Target, the PH domain of Arabidopsis thaliana 3-phosphoinositide-dependent protein kinase 1: FDSRWQQFLEPGESVLMISAVKKLQKITSKKVQLILTNKPKLIYVDPSKLVVKGNIIWSDNSNDLNVVVTSPSHFKICTPKKVLSFEDAKQRASVWKKAIETLQNR

Starting binder, a 120-residue nanobody: QVQLVESGGGLVQAGGSLRLSCAASGFTSSIIEMGWYRQAPGKQRELVAAILLGGQKVYADFVEGRFTISRGNAKNTVYLQMNSLSVEDTAVYYCATFLMSRSSGNYLYWGQGTQVTVSS

The two are predicted to dock like this:
Amino acid sequence: FDSRWQQFLEPGESVLMISAVKKLQKITSKKVQLILTNKPKLIYVDPSKLVVKGNIIWSDNSNDLNVVVTSPSHFKICTPKKVLSFEDAKQRASVWKKAIETLQNR
Amino acid sequence: QVQLVESGGGLVQAGGSLRLSCAASGFTSSIIEMGWYRQAPGKQRELVAAILLGGQKVYADFVEGRFTISRGNAKNTVYLQMNSLSVEDTAVYYCATFLMSRSSGNYLYWGQGTQVTVSS
């Protein structure tokens, strides 16, 4: 496993999904590393500066986090506070949705 | 050069079973995800099942417990056991893998596909 990403993990924490994606904004987009772990934790990281740009927070019993697939490459992560839009150019939007949903239901 | 070779497709009667295999070779980076997608005539390619990093498995809703994805003893082999097949499962099934490159980014590779045809 690439050591660059270890700094964002706690002891015993394992990565479940990791991908370079675009975080879509109203008029721009930014390349980020989107990382899902078994804690659970979902963060996006600036891949050049190696700093966490955002942490998408789950509640303990959550239907609060909803993943909406809008195309094979596009999905949104909706929380009570915000909506984040992503593009996985490798057409893995459904895999992101199912991986996140599996963690919500355990 | 990464190659994915699917096998195990064919013609099967409704209610029957098939086991698909996919072997990945020629990789220059670590494999982090392997999975199966399918595409029926006139439809878009859709996720069937995947094994994520650390072995967690995900399945599409239409699988309804009928299919099982597993990894072989060879770390770069994945299987799809398909039971209780119906005509609606007729499609070309594609193996896919997602590789992490140390230098630039992540890659997704596809096999050529294997035809599964379910007759009633």

The site spans target strand residues L16 to A20 and Q33, a helix face from R92 to L103, and loop residues including F1, S14, V15 and K90. At the start, the binder's CDR2 lies against target L16, M17 and the helix, while CDR3 covers target I18, S19 and K90. Binder E33 and D61 form salt bridges with target R92 and K98, respectively.

Numbering is sequential along each chain and follows no antibody scheme. All structures and binding outcomes here are predictions, with no measurements behind them. Each candidate is built on the best design so far, the parent sequence, and compared with it.

E33Y vs. the parent sequence: predicted weaker. In CDR1, E33 pairs with target R92. Tyrosine removes the charge and adds a bulky ring, either of which could be costly. The candidate has no reliable pose, so its own contacts are unknown.

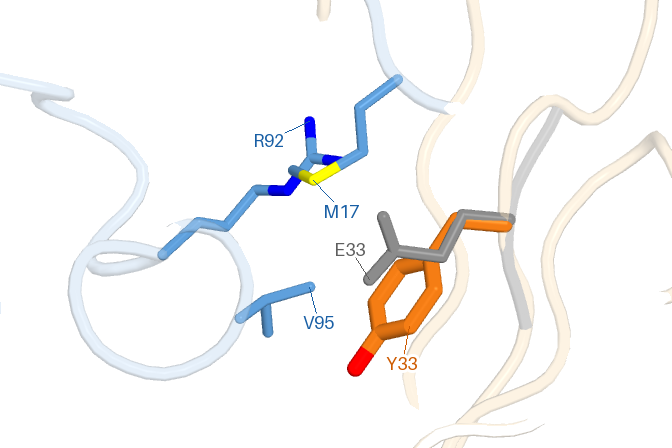
E33Y laid onto the parent's pose near target M17, R92 and V95, with the old side chain gray, the new one orange and target residues blue. Throughout, dashed lines are the polar contacts of just the one model drawn; the text follows the consensus of the predictions, so the two can differ.

After L53D and Y59L, both in CDR2, the binder is expected to hold the target more loosely than the parent does. L53 rests against target F1, V15 and L16 and shares a backbone hydrogen bond with L16, while Y59 only grazes target K98. A carboxylate on that nonpolar patch is a plausible cause, but the new pose is uncertain and the two changes cannot be separated.

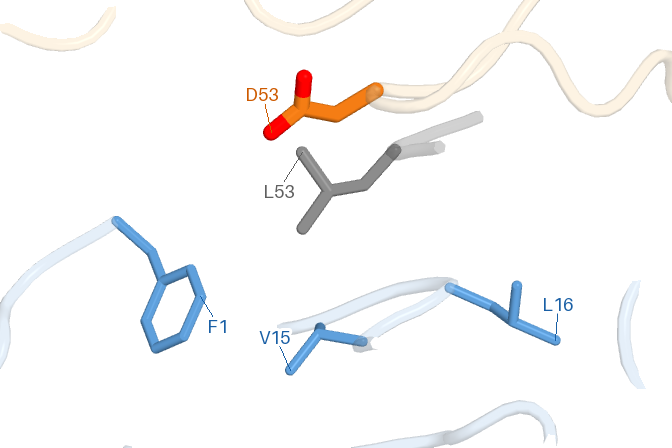
L53D beside target F1, V15 and L16.

F98E appears, in the model, to impair binding. The CDR3 ring lies against target S19, K90 and R92. Glutamate might seem suited to two basic neighbours, yet no dependable pose emerges. Their long side chains may favor a broad packing surface here over a countercharge.

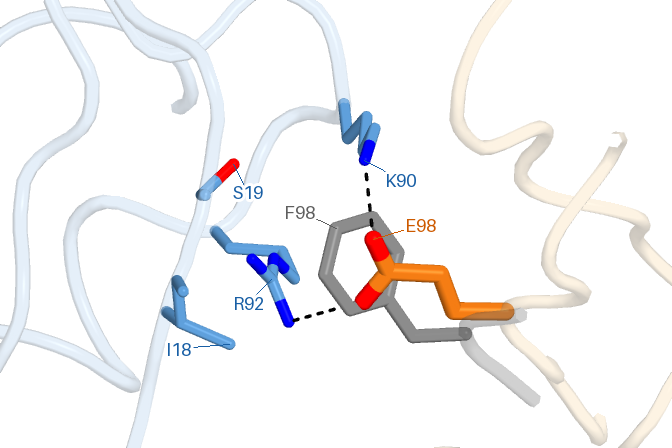
F98E among target I18, S19, K90 and R92.

What Y59F does to predicted binding is leave it about as is. Either ring only brushes target K98, so the hydroxyl seems to contribute little. The parent keeps Y59.

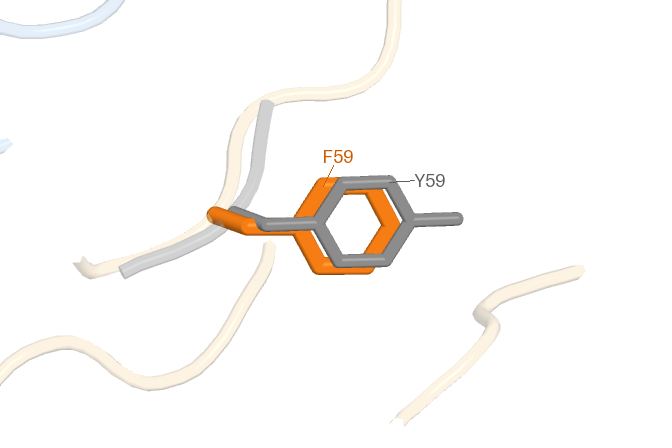
Y59F, with no target residue near enough to draw.

Per the model, L108E probably impairs recognition of the target. L108 in CDR3 leans on target K90, and the candidate cannot be placed with confidence. As at binder position 98, an acid seems a poor substitute for nonpolar contact with this lysine.

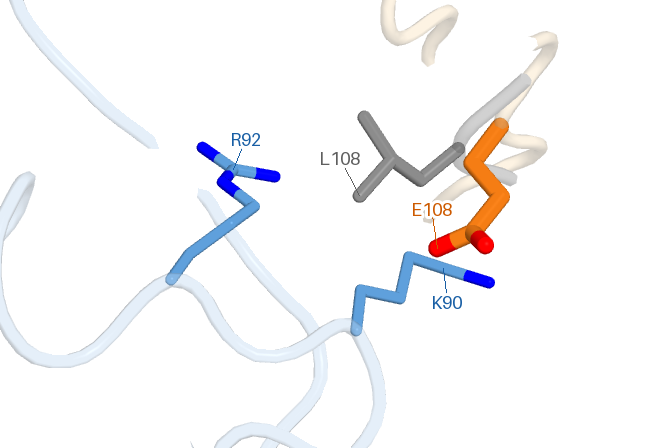
L108E near target K90 and R92.

M100F vs. the parent sequence: computed to be weaker. M100 in CDR3 sits against target I18. A rigid ring may not fit where flexible methionine does, though there is no trustworthy pose to confirm this.

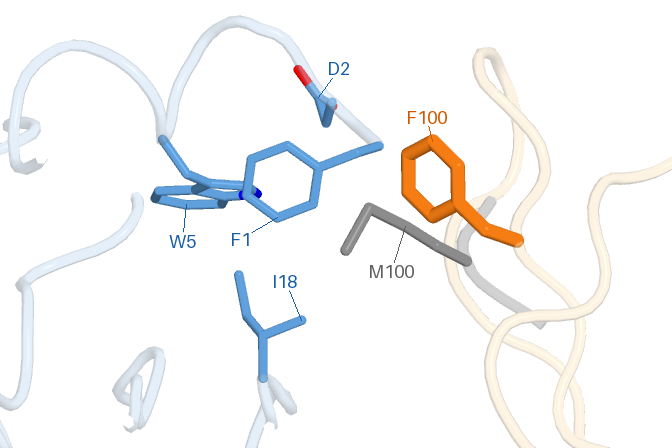
M100F with target F1, D2, W5 and I18.

After N106E, the binder is predicted to hold the target far more tightly than the parent does. N106 in CDR3 only skims target I18, S19, A20, Q33 and K90. Glutamate settles against target S19, A20 and K90, hydrogen-bonds to S19, Q33 and the A20 backbone, and forms a salt bridge with K90. Its extra reach and charge likely let it engage several polar partners at once. N106E is carried forward.

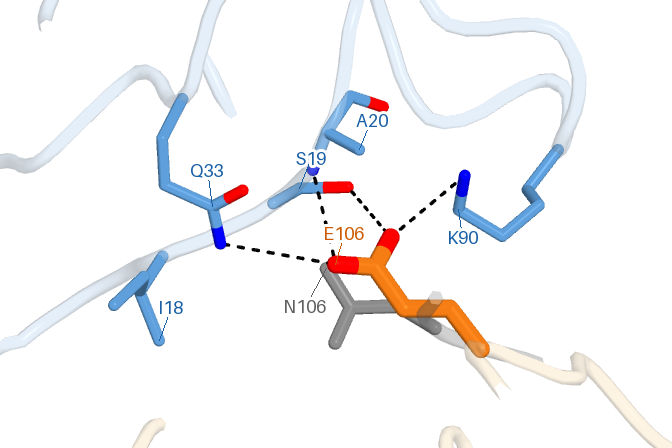
N106E among target I18, S19, A20, Q33 and K90.

V58Y appears to impair modelled binding severely. V58 in CDR2 meets the target helix at K98 and A99. The candidate's pose is unresolved, but a spot that suits compact valine probably lacks room for tyrosine.

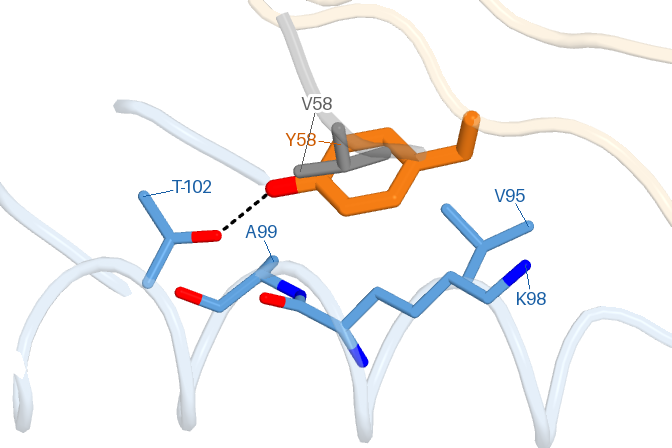
V58Y facing target V95, K98, A99 and T102.

What G54Q does to predicted binding is strengthen it. The CDR2 glycine has no lasting contact, whereas glutamine lies against target S14 and L16 and hydrogen-bonds to the V15 backbone. The gain plausibly comes from reaching unused surface with an amide that suits exposed backbone. G54Q joins the parent sequence.

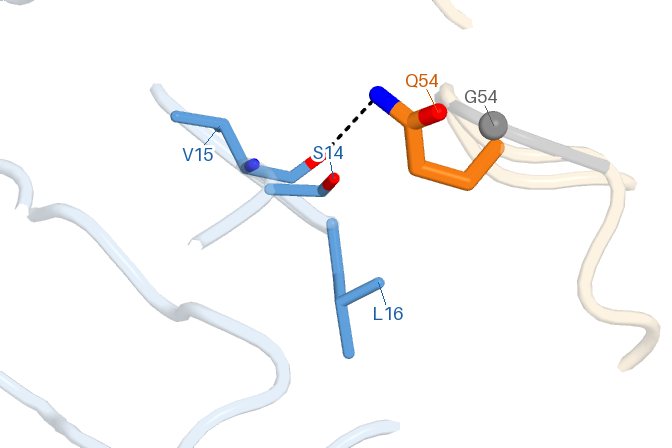
G54Q beside target S14, V15 and L16.

Per the model, E33I probably impairs recognition, and by a wide margin. Isoleucine touches target M17 but gives up the salt bridge to R92. Binder E106 picks up that arginine, yet binder L52, V58 and F98 lose contact with target M17, A99 and S19, respectively. This suggests that the beta-branched side chain also disturbs the surrounding fit.

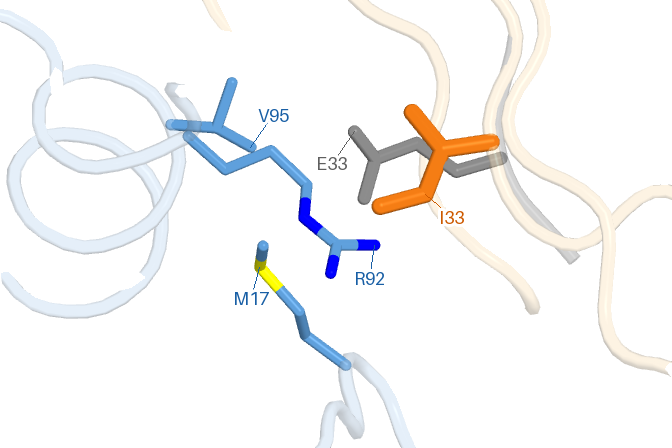
E33I near target M17, R92 and V95.

S101T vs. the parent sequence: predicted roughly equivalent. The CDR3 serine has no stable contact, and threonine only grazes target F1 and D2. Binder S104 gains hydrogen bonds to target D2 and W5, with no evident benefit. S101 stays.

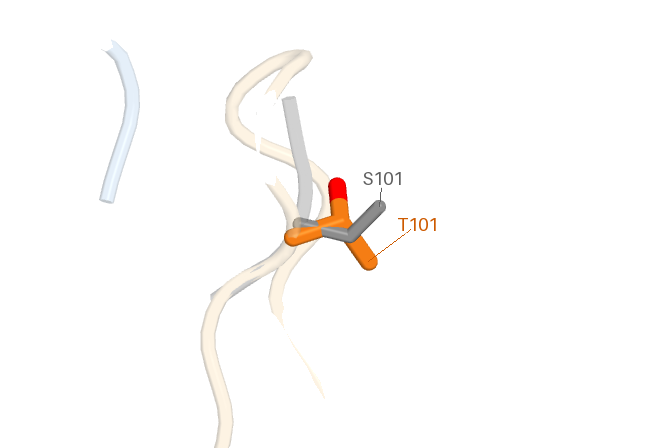
S101T, shown without any nearby target residue.

After E33D and L52R, the binder is expected to hold the target far more loosely than the parent does. Aspartate keeps the charge but shortens the reach toward target R92. Arginine puts a long, charged side chain where L52 in CDR2 meets nonpolar target M17 and A99. Either could be responsible, and no reliable pose helps to decide.

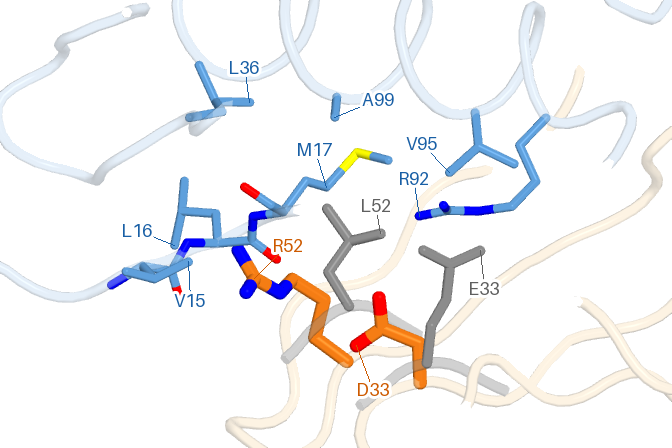
L52R and E33D laid onto the parent's pose, with target V15, L16, M17, L36, R92, V95 and A99.

E33H appears to impair computed binding greatly. Histidine is mostly neutral and is unlikely to replace the salt bridge to target R92. Like tyrosine, its ring may also fit poorly, although the pose is too uncertain to tell.

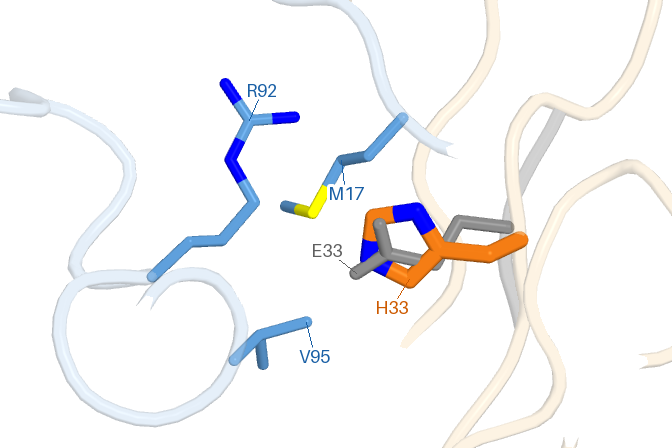
E33H beside target M17, R92 and V95.

What I32N does to modelled binding is leave it essentially unchanged. I32 in CDR1 makes glancing contact with target F1 and I18, and asparagine makes none that persists. Binder V58 and F98 lose their contacts with target A99 and S19 here too, so those losses alone probably do not explain the E33I result. The parent keeps I32.

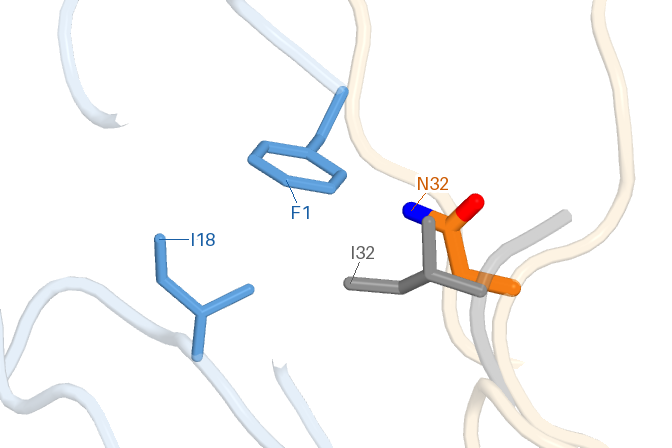
I32N near target F1 and I18.

Per the model, Q56F with S104G probably enhances recognition of the target. Q56 in CDR2 touches only target L16, while phenylalanine spans L16, A99, T102 and L103, a largely nonpolar patch between strand and helix. Position 104 in CDR3 goes from no steady contact to brushing target D2. Binder S30 and I32 now rest on target F1, with S30 hydrogen-bonding to its backbone. Binder Q44 and L52 lose target P72 and A99, respectively, and binder Q54 loses its hydrogen bond to target V15. The ring offers a plausible explanation, but neither change is tested alone. Both are carried forward.

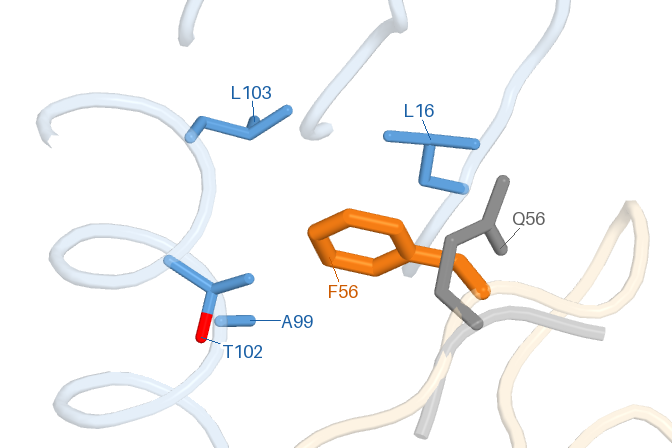
Q56F with target L16, A99, T102 and L103.

E33L with F98L vs. the parent sequence: about equivalent in prediction. L33 trades the salt bridge for packing against target R92 and V95, and L98 keeps target K90 and R92 but not S19. Binder E106 shifts its salt bridge from target K90 to R92 and stops packing against A20, while holding K90 through packing and a backbone hydrogen bond. E106 also reaches R92 in the E33I candidate, so that bridge alone cannot explain the tolerance. Leucine's shape or the smaller neighbour at 98 may matter. Neither change is kept.

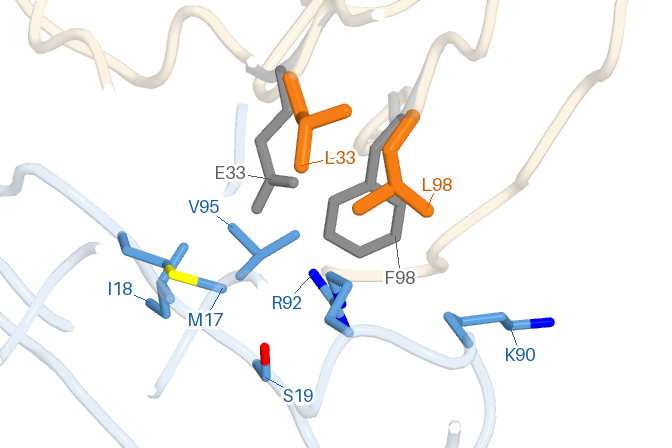
F98L and E33L among target M17, I18, S19, K90, R92 and V95.

The best design carries G54Q, Q56F, S104G and N106E, has a confidently modelled interface, and is predicted to bind far better than the start: QVQLVESGGGLVQAGGSLRLSCAASGFTSSIIEMGWYRQAPGKQRELVAAILLQGFKVYADFVEGRFTISRGNAKNTVYLQMNSLSVEDTAVYYCATFLMSRSGGEYLYWGQGTQVTVSS

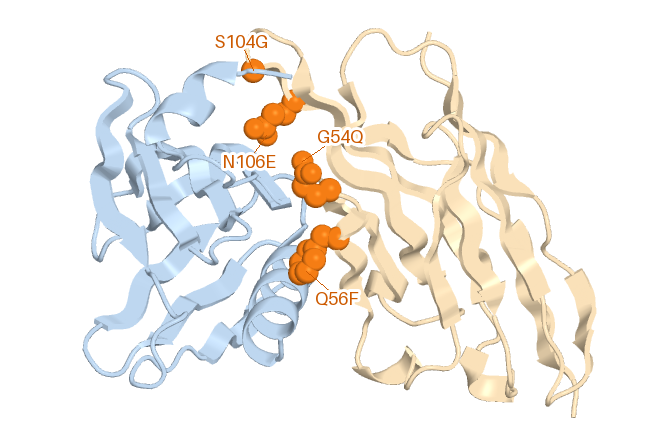
The whole final complex, target pale blue and binder pale orange, with side chains that differ from the start as orange spheres.

For this target, the predictions favor glutamate at binder position 106, within reach of target S19, A20, Q33 and K90. They also favor glutamate at 33, facing target R92. Every lone replacement tried there fares worse, and only leucine accompanied by F98L holds level. In CDR2, they favor glutamine at 54 along target S14 to L16, and phenylalanine at 56 between strand and helix, the latter tested only alongside glycine at 104.

Around these, the favored binder keeps fitted nonpolar side chains: leucines at 52 and 53, compact valine at 58, flexible methionine at 100, and hydrophobic residues at 98 and 108. The changes tried alone at binder 32, 59 and 101 make little difference. The predictions argue against rings at 33, 58 and 100 and, less certainly because the changes are paired, against charges at 52 and 53. They also disfavor acids at 98 and 108, where a nearby target lysine or arginine is not reason enough to give up nonpolar packing.